Redesigning a nanobody against MraZ

A binder at this site on MraZ, a bacterial transcriptional regulator, faces a mixed surface. It must cover leucine and aromatic side chains while offering partners to nearby polar groups, which give up hydrogen bonds to water when buried. None of the nanobodies here has been made or tested; all structures and binding effects are computed.

Target sequence: MLFLGEYDYTIDAKQRLAIPAEVRDVLNPEVHGAAFIAAPGGNGSLWLWPEKTFERLSTEFDSSLLGDDQLDDFERLMFSQAARVPLDSAGRVRLPARLLTQYGLKDSVKVLGVRDHLELVDPVEWEAERKRLEPAKEEMIKSARRTMADRRRKLDQ

Starting nanobody: QVQLVESGGGLVQAGGSLRLSCAASGFTNGILLMAWYRQAPGKQRELVAAIVNGRDTLYADFVKGRFTISRGNAKNTVYLQMNSLSVEDTAVYYCATLNIGPGGRLEDYWGQGTQVTVSS

The predicted pose of the binder on its target:
Amino acid sequence: MLFLGEYDYTIDAKQRLAIPAEVRDVLNPEVHGAAFIAAPGGNGSLWLWPEKTFERLSTEFDSSLLGDDQLDDFERLMFSQAARVPLDSAGRVRLPARLLTQYGLKDSVKVLGVRDHLELVDPVEWEAERKRLEPAKEEMIKSARRTMADRRRKLDQ
Amino acid sequence: QVQLVESGGGLVQAGGSLRLSCAASGFTNGILLMAWYRQAPGKQRELVAAIVNGRDTLYADFVKGRFTISRGNAKNTVYLQMNSLSVEDTAVYYCATLNIGPGGRLEDYWGQGTQVTVSS
Repeated sequence: MLFLGEYDYTIDAKQRLAIPAEVRDVLNPEVHGAAFIAAPGGNGSLWLWPEKTFERLSTEFDSSLLGDDQLDDFERLMFSQAARVPLDSAGRVRLPARLLTQYGLKDSVKVLGVRDHLELVDPVEWEAERKRLEPAKEEMIKSARRTMADRRRKLDQ
Repeated sequence: QVQLVESGGGLVQAGGSLRLSCAASGFTNGILLMAWYRQAPGKQRELVAAIVNGRDTLYADFVKGRFTISRGNAKNTVYLQMNSLSVEDTAVYYCATLNIGPGGRLEDYWGQGTQVTVSS
């Protein structure tokens, strides 16, 4: 399973967001489940995980950092801010309004495929981040090409 | 993999200030939190401060407003501003990250530490 690409989508009046067809086509309900988990992701963004992938995340909360009493509150915050969002028959998920507000997501969103999860970002913020990353683009492309060549040999499409 | 490099430690008089920095490099996209820990001789390593999800801060009770964790710009850098230092703050200070990796697996990474010595 490999999530790829960058998609300009809208969140409709019922708070629904389409999941890209390319993403849906590589999901296997037996392995990934029939839903996503919307949860806090890296760098303060909102990520969508296949639900069975996120289930494994929750069983791996025994790192030395998370064993600290002051970080017990991190687990409560992380899981209380997560939401299970089932795929509907039209290939959409409904995002809770509290998460849209918390992450500054409005009617326009950028959906990024990032290997095993999706990132939901504000289009304006993503454009600014993309410009910041542009100077390192050549080295990033070289690294990505090596990774993709290995994974392409393993993918069925 | 994430690599963490601390700097800014040293010798300081009681009542003085130091600013520690930690720069993360490598696969930093999955960092969920960055934290400072410390370990004094003969004691267990303990949390000092953390910044969670790039915005929420947590502090150990012993900090009592003396220390401030803050985020650097787009370099995945965190700072620990330490004010009103006392001899009890003498320790090795470690930067740490909690990362979400492939398949949603959580991993923690640790720096090698930087010595802070507070003299009376």

Numbering runs sequentially along each chain and follows no antibody scheme. Each round mutates the current lead, the best nanobody so far, in its binding loops (CDR1 to CDR3).

1. The model estimates that G54Q boosts binding. Gly54 in CDR2 has no lasting contact, whereas glutamine lies against target Asn43 and Gly44 and hydrogen-bonds to the Asn43 backbone. Its amide probably suits this loop's exposed peptide groups. Binder Asp56 and Leu58 also gain contacts, and the variant becomes the current lead.

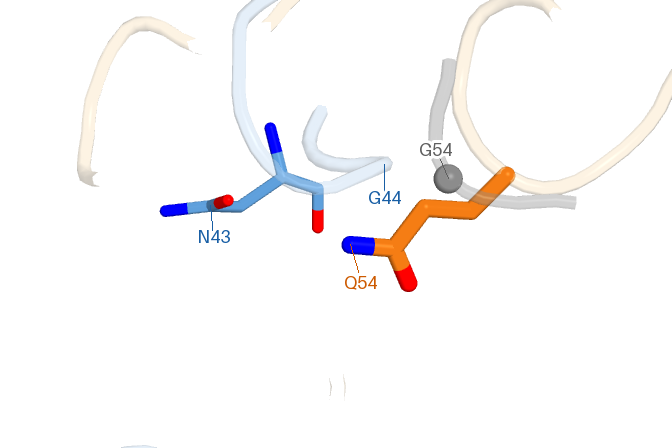
G54Q beside target Asn43 and Gly44, with the old side chain gray, the new one orange and target residues blue. Throughout, dashed lines are the polar contacts of just the one model drawn; the text follows the consensus of the predictions, so the two can differ.

2. With D56I+I100Y, the nanobody is predicted to be a looser binder than the current lead. Asp56 in CDR2 normally touches target Leu77 and hydrogen-bonds to Gln81, while Ile100 in CDR3 rests on target Trp47 and Trp49. The variant cannot be placed reliably, so a lost bond and crowding by tyrosine are only possibilities.

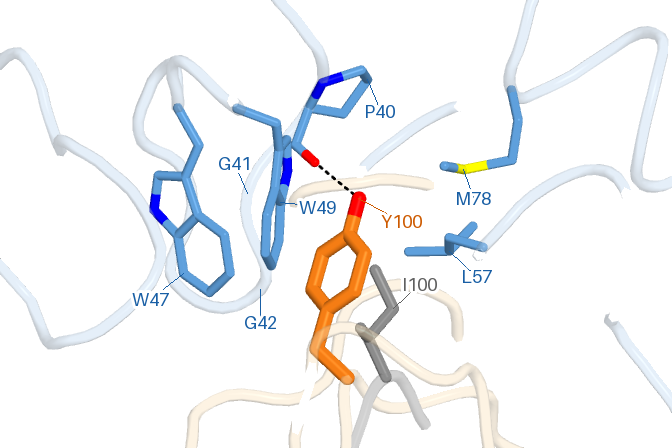
I100Y among target residues including Trp47, Trp49 and Leu57.

3. The N29R binder is a weaker predicted hit than the current lead. In CDR1, arginine trades hydrogen bonds with target Asn43 and Glu119 for a salt bridge to Asp116. Binder Ile31 and Asn53 also lose hydrogen bonds, suggesting that the charge pair cannot repay a disturbed network.

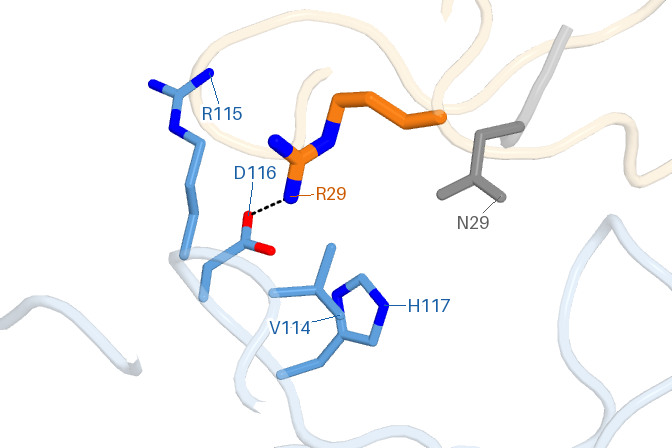
N29R near target Arg115 and Asp116, with the old binder overlaid on the new pose.

4. The R55Q+D56Y variant is expected to bind worse. Arg55 in CDR2 hydrogen-bonds to the backbone of target Gly44 and Gln102 and leans on Gln102 and Tyr103; glutamine offers only a bond to Gln102. Binder Tyr56 keeps aspartate's partners and adds target Gln102. Losing arginine's reach may matter, but the pair does not separate the effects.

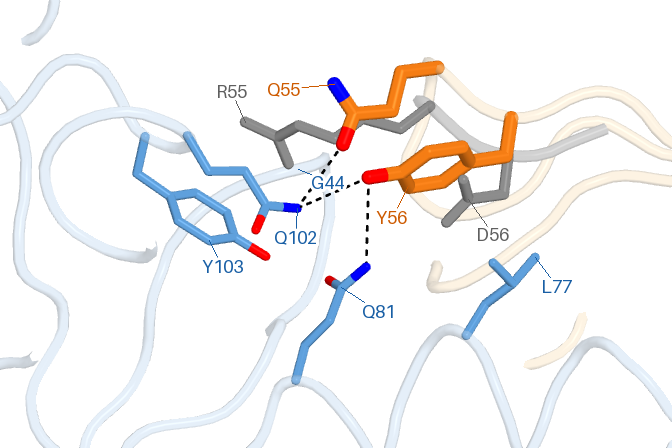
R55Q+D56Y with target Gly44, Leu77, Gln81, Gln102 and Tyr103.

5. The computed verdict on R55T is worsened binding. Threonine holds none of arginine's contacts with target Gly44, Gln102 and Tyr103. This single mutation isolates the value of binder Arg55, probably because a long hydrogen-bond donor reaches groups that a short one cannot.

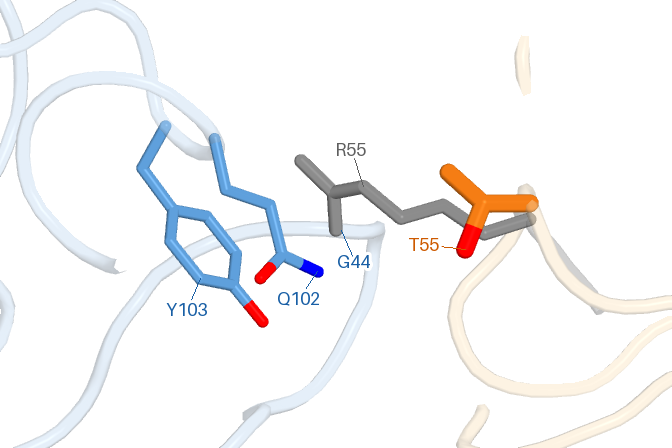
R55T with target Gly44, Gln102 and Tyr103.

6. The change T28I+Q54G loosens the predicted hold on the target. Either residue at CDR1 position 28 merely grazes target Asn43, while glycine removes the contacts that binder Gln54 made with Asn43 and Gly44. The result agrees with round 1, although binder Arg105 gains a salt bridge to target Glu60.

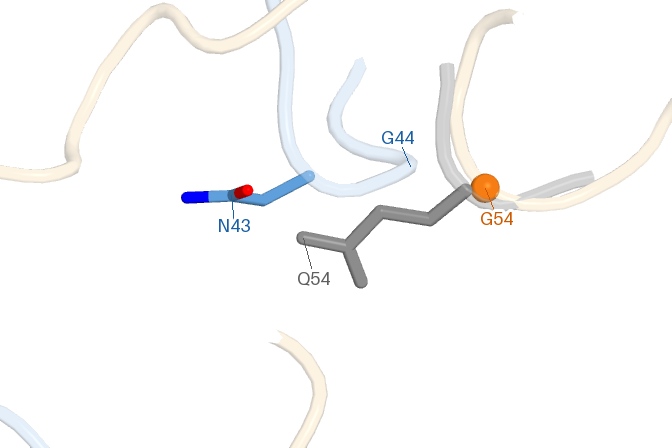
Q54G beside target Asn43 and Gly44.

7. The model estimates that I31V+L32F greatly diminishes binding. In the current lead's CDR1, Ile31 pairs backbone to backbone with target Asn43, and Leu32 fits against target Gly41, Phe74 and Met78. Phenylalanine may be too bulky here, but the variant's placement is uncertain and neither mutation is tried alone.

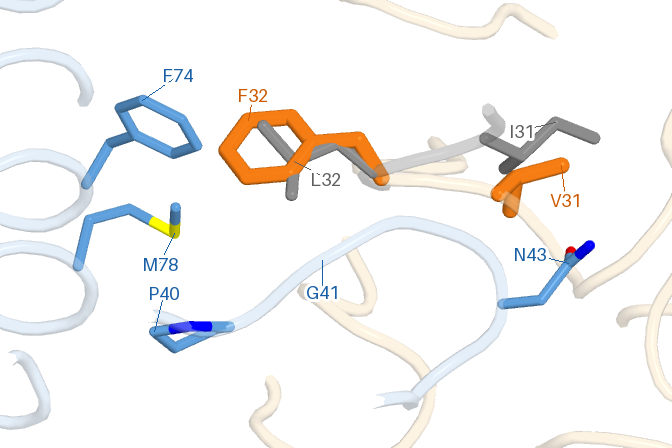
I31V+L32F overlaid on the earlier pose, near target Asn43, Phe74 and Met78.

8. With N29S+Q54W, the modelled result is a looser binder than the current lead. Binder Ser29 keeps its backbone bond to target Asn43 but lacks the side-chain bonds to Asn43 and Glu119. Binder Trp54 covers target Asn43 and Gly44 without glutamine's hydrogen bond, and binder Asn53 and Arg55 lose contacts with target Tyr103. Packing alone seems a poor substitute for the amides.

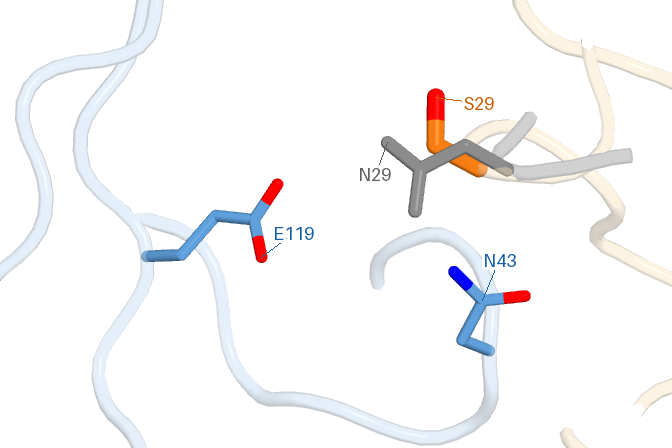
N29S with target Asn43 and Glu119.

9. The N53I+L106M binder is a weaker predicted hit. In CDR2, isoleucine touches target Pro40 and Met78 but cannot reproduce asparagine's hydrogen bonds to Tyr103 and the Gly41 backbone. In CDR3, methionine meets target Phe61 as leucine does. The lost bonds are the likelier cause, though this remains an inference.

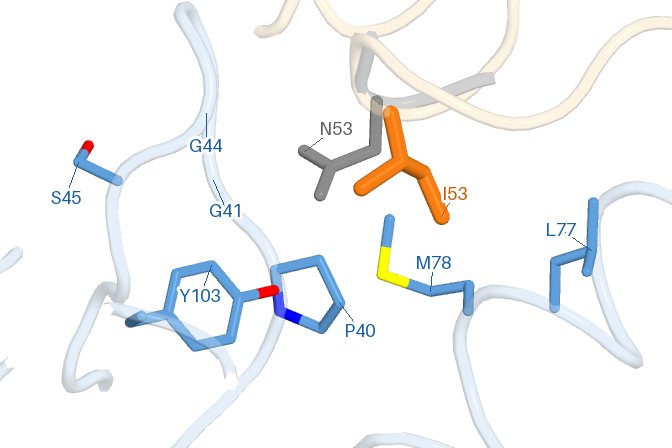
N53I among target residues including Pro40, Gly41, Met78 and Tyr103.

10. The G104A+D108S variant is expected to bind better. In CDR3, Gly104 only brushes the target, whereas alanine sits against target Trp49 and bonds through its backbone to Asp116. Its methyl group may both fill space and restrain the loop. Binder Ser108 still touches target Leu65 but loses aspartate's bond to Ser64, while binder Leu33 gains target Leu66. Both mutations carry forward, their separate contributions unknown.

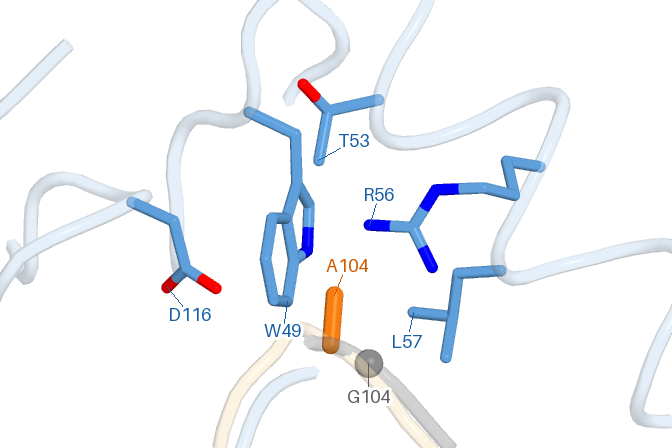
G104A with target Trp49, Leu57 and Asp116 among its neighbours.

11. The computed verdict on N53P+G103H is sharply worsened binding. Proline shifts this CDR2 contact from target Pro40 to Gly42, while His103 in CDR3 keeps glycine's backbone bond to target Arg56. Binder Asn29 and Ile31 lose their respective bonds to target Glu119 and Asn43, although other contacts form. Proline's rigidity or the loss of glycine's flexibility may reshape the loops.

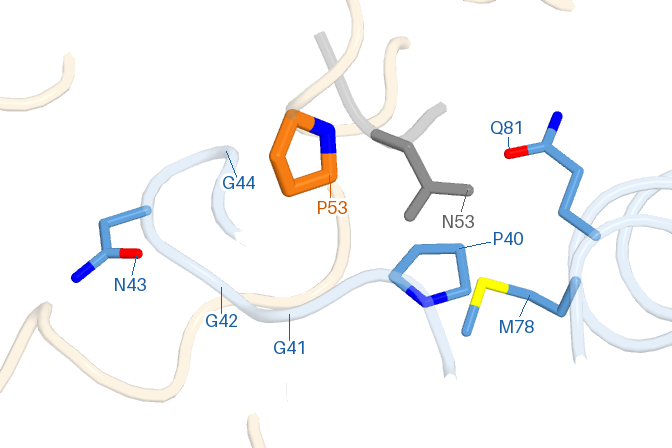
N53P near target Pro40, Gly41, Gly42 and Asn43.

12. The change R105S leaves the predicted hold about the same. Arg105 in CDR3 forms a salt bridge with target Glu60, whereas serine scarcely reaches Leu57 and Glu60. The bridge apparently adds little, perhaps because water competes for both charges. The current lead keeps arginine.

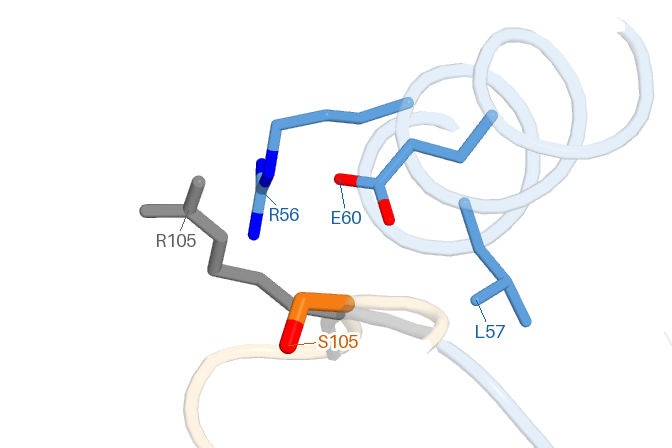
R105S with target Arg56, Leu57 and Glu60.

13. The model estimates that E107S+S108K boosts binding. CDR3 position 107 has no stable partner before or after, and position 108 stays against target Leu65, so local contacts do not explain the gain. The effect may be indirect: binder Asn53 regains its bond to the target Gly41 backbone, and binder Ile100 reaches target Leu57. Both mutations join the current lead.

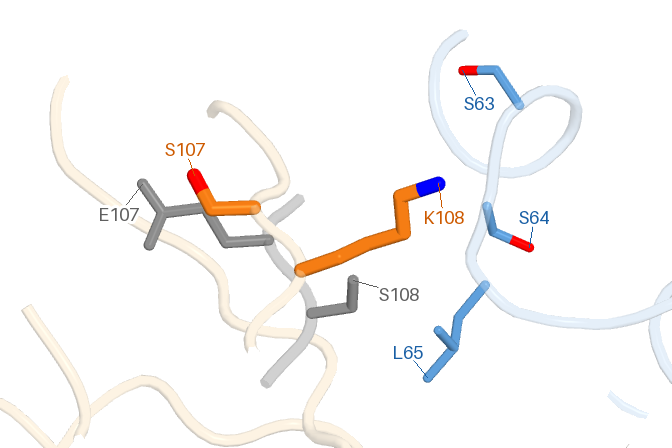
E107S+S108K near target Ser63, Ser64 and Leu65.

14. With N99T, the nanobody is predicted to be a looser binder than the current lead. Neither residue at this CDR3 position steadily touches the target, yet binder Asn53 loses its contacts with target Gly41, Gly44 and Tyr103. Binder Asn99 may therefore support the interface by shaping the loops.

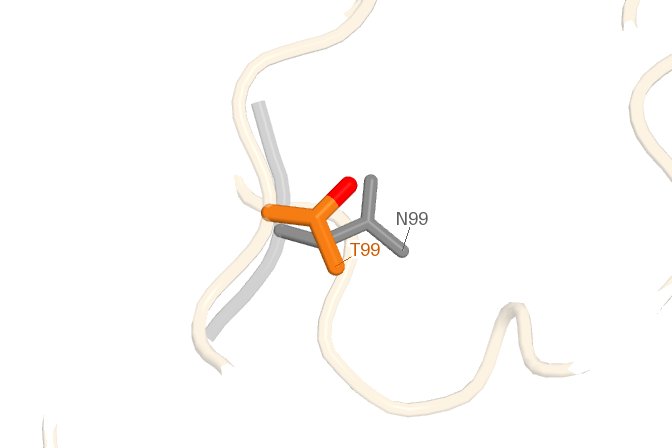
N99T, with no target residue near enough to draw.

15. The D56G binder is a far weaker predicted hit. Glycine gives up the CDR2 contacts with target Leu77 and Gln81. Binder Leu32, Leu33 and Tyr37 also lose packing against target Phe74, Leu66 and Leu65, respectively, suggesting that Asp56 helps seat the wider interface.

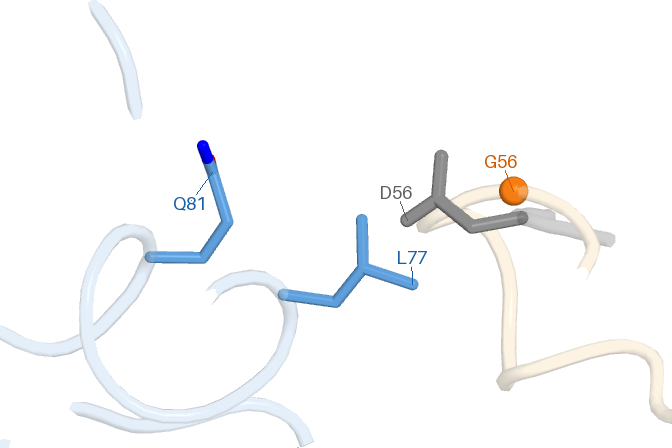
D56G with target Leu77 and Gln81.

The best design is the lead from round 13, which differs from the start by G54Q+G104A+E107S+D108K. It is predicted to bind far better than the starting nanobody, with moderate confidence in the modelled interface.

Final nanobody: QVQLVESGGGLVQAGGSLRLSCAASGFTNGILLMAWYRQAPGKQRELVAAIVNQRDTLYADFVKGRFTISRGNAKNTVYLQMNSLSVEDTAVYYCATLNIGPGARLSKYWGQGTQVTVSS

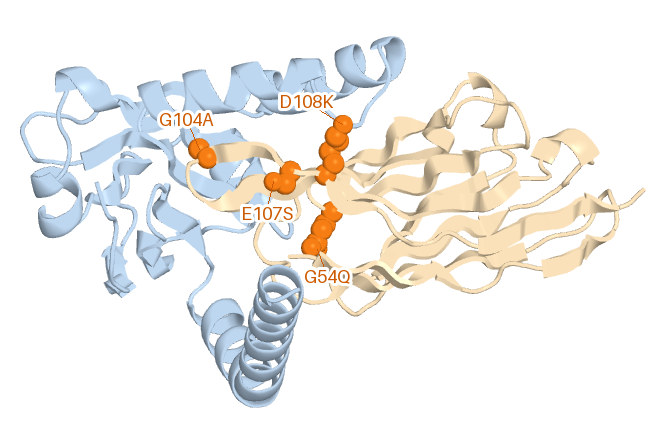
The final complex, with the target pale blue, the binder pale orange and side chains that differ from the start as orange spheres.

The predictions favor a binder that combines hydrophobic cover with well-placed hydrogen bonds. Binder Leu32, Leu33, Val52 and Leu58 cover target Phe74; binder Ile100 and the small Ala104 meet target Trp49; and binder Leu106 meets target Phe61. Framework Tyr37 and Trp110 join Lys108 against target Leu65.

For the polar contacts, the predictions favor amides at binder positions 29, 53 and 54, facing target Gly41 to Gly44, along with a long arginine at 55 and aspartate at 56. They disfavor trading these hydrogen bonds for bulk or a salt bridge, shortening residues 55 or 56, and assuming that a noncontacting residue such as binder Asn99 is free to change. Aromatic rings at 32 or 100 and proline at 53 also look risky, although that evidence comes only from paired mutations.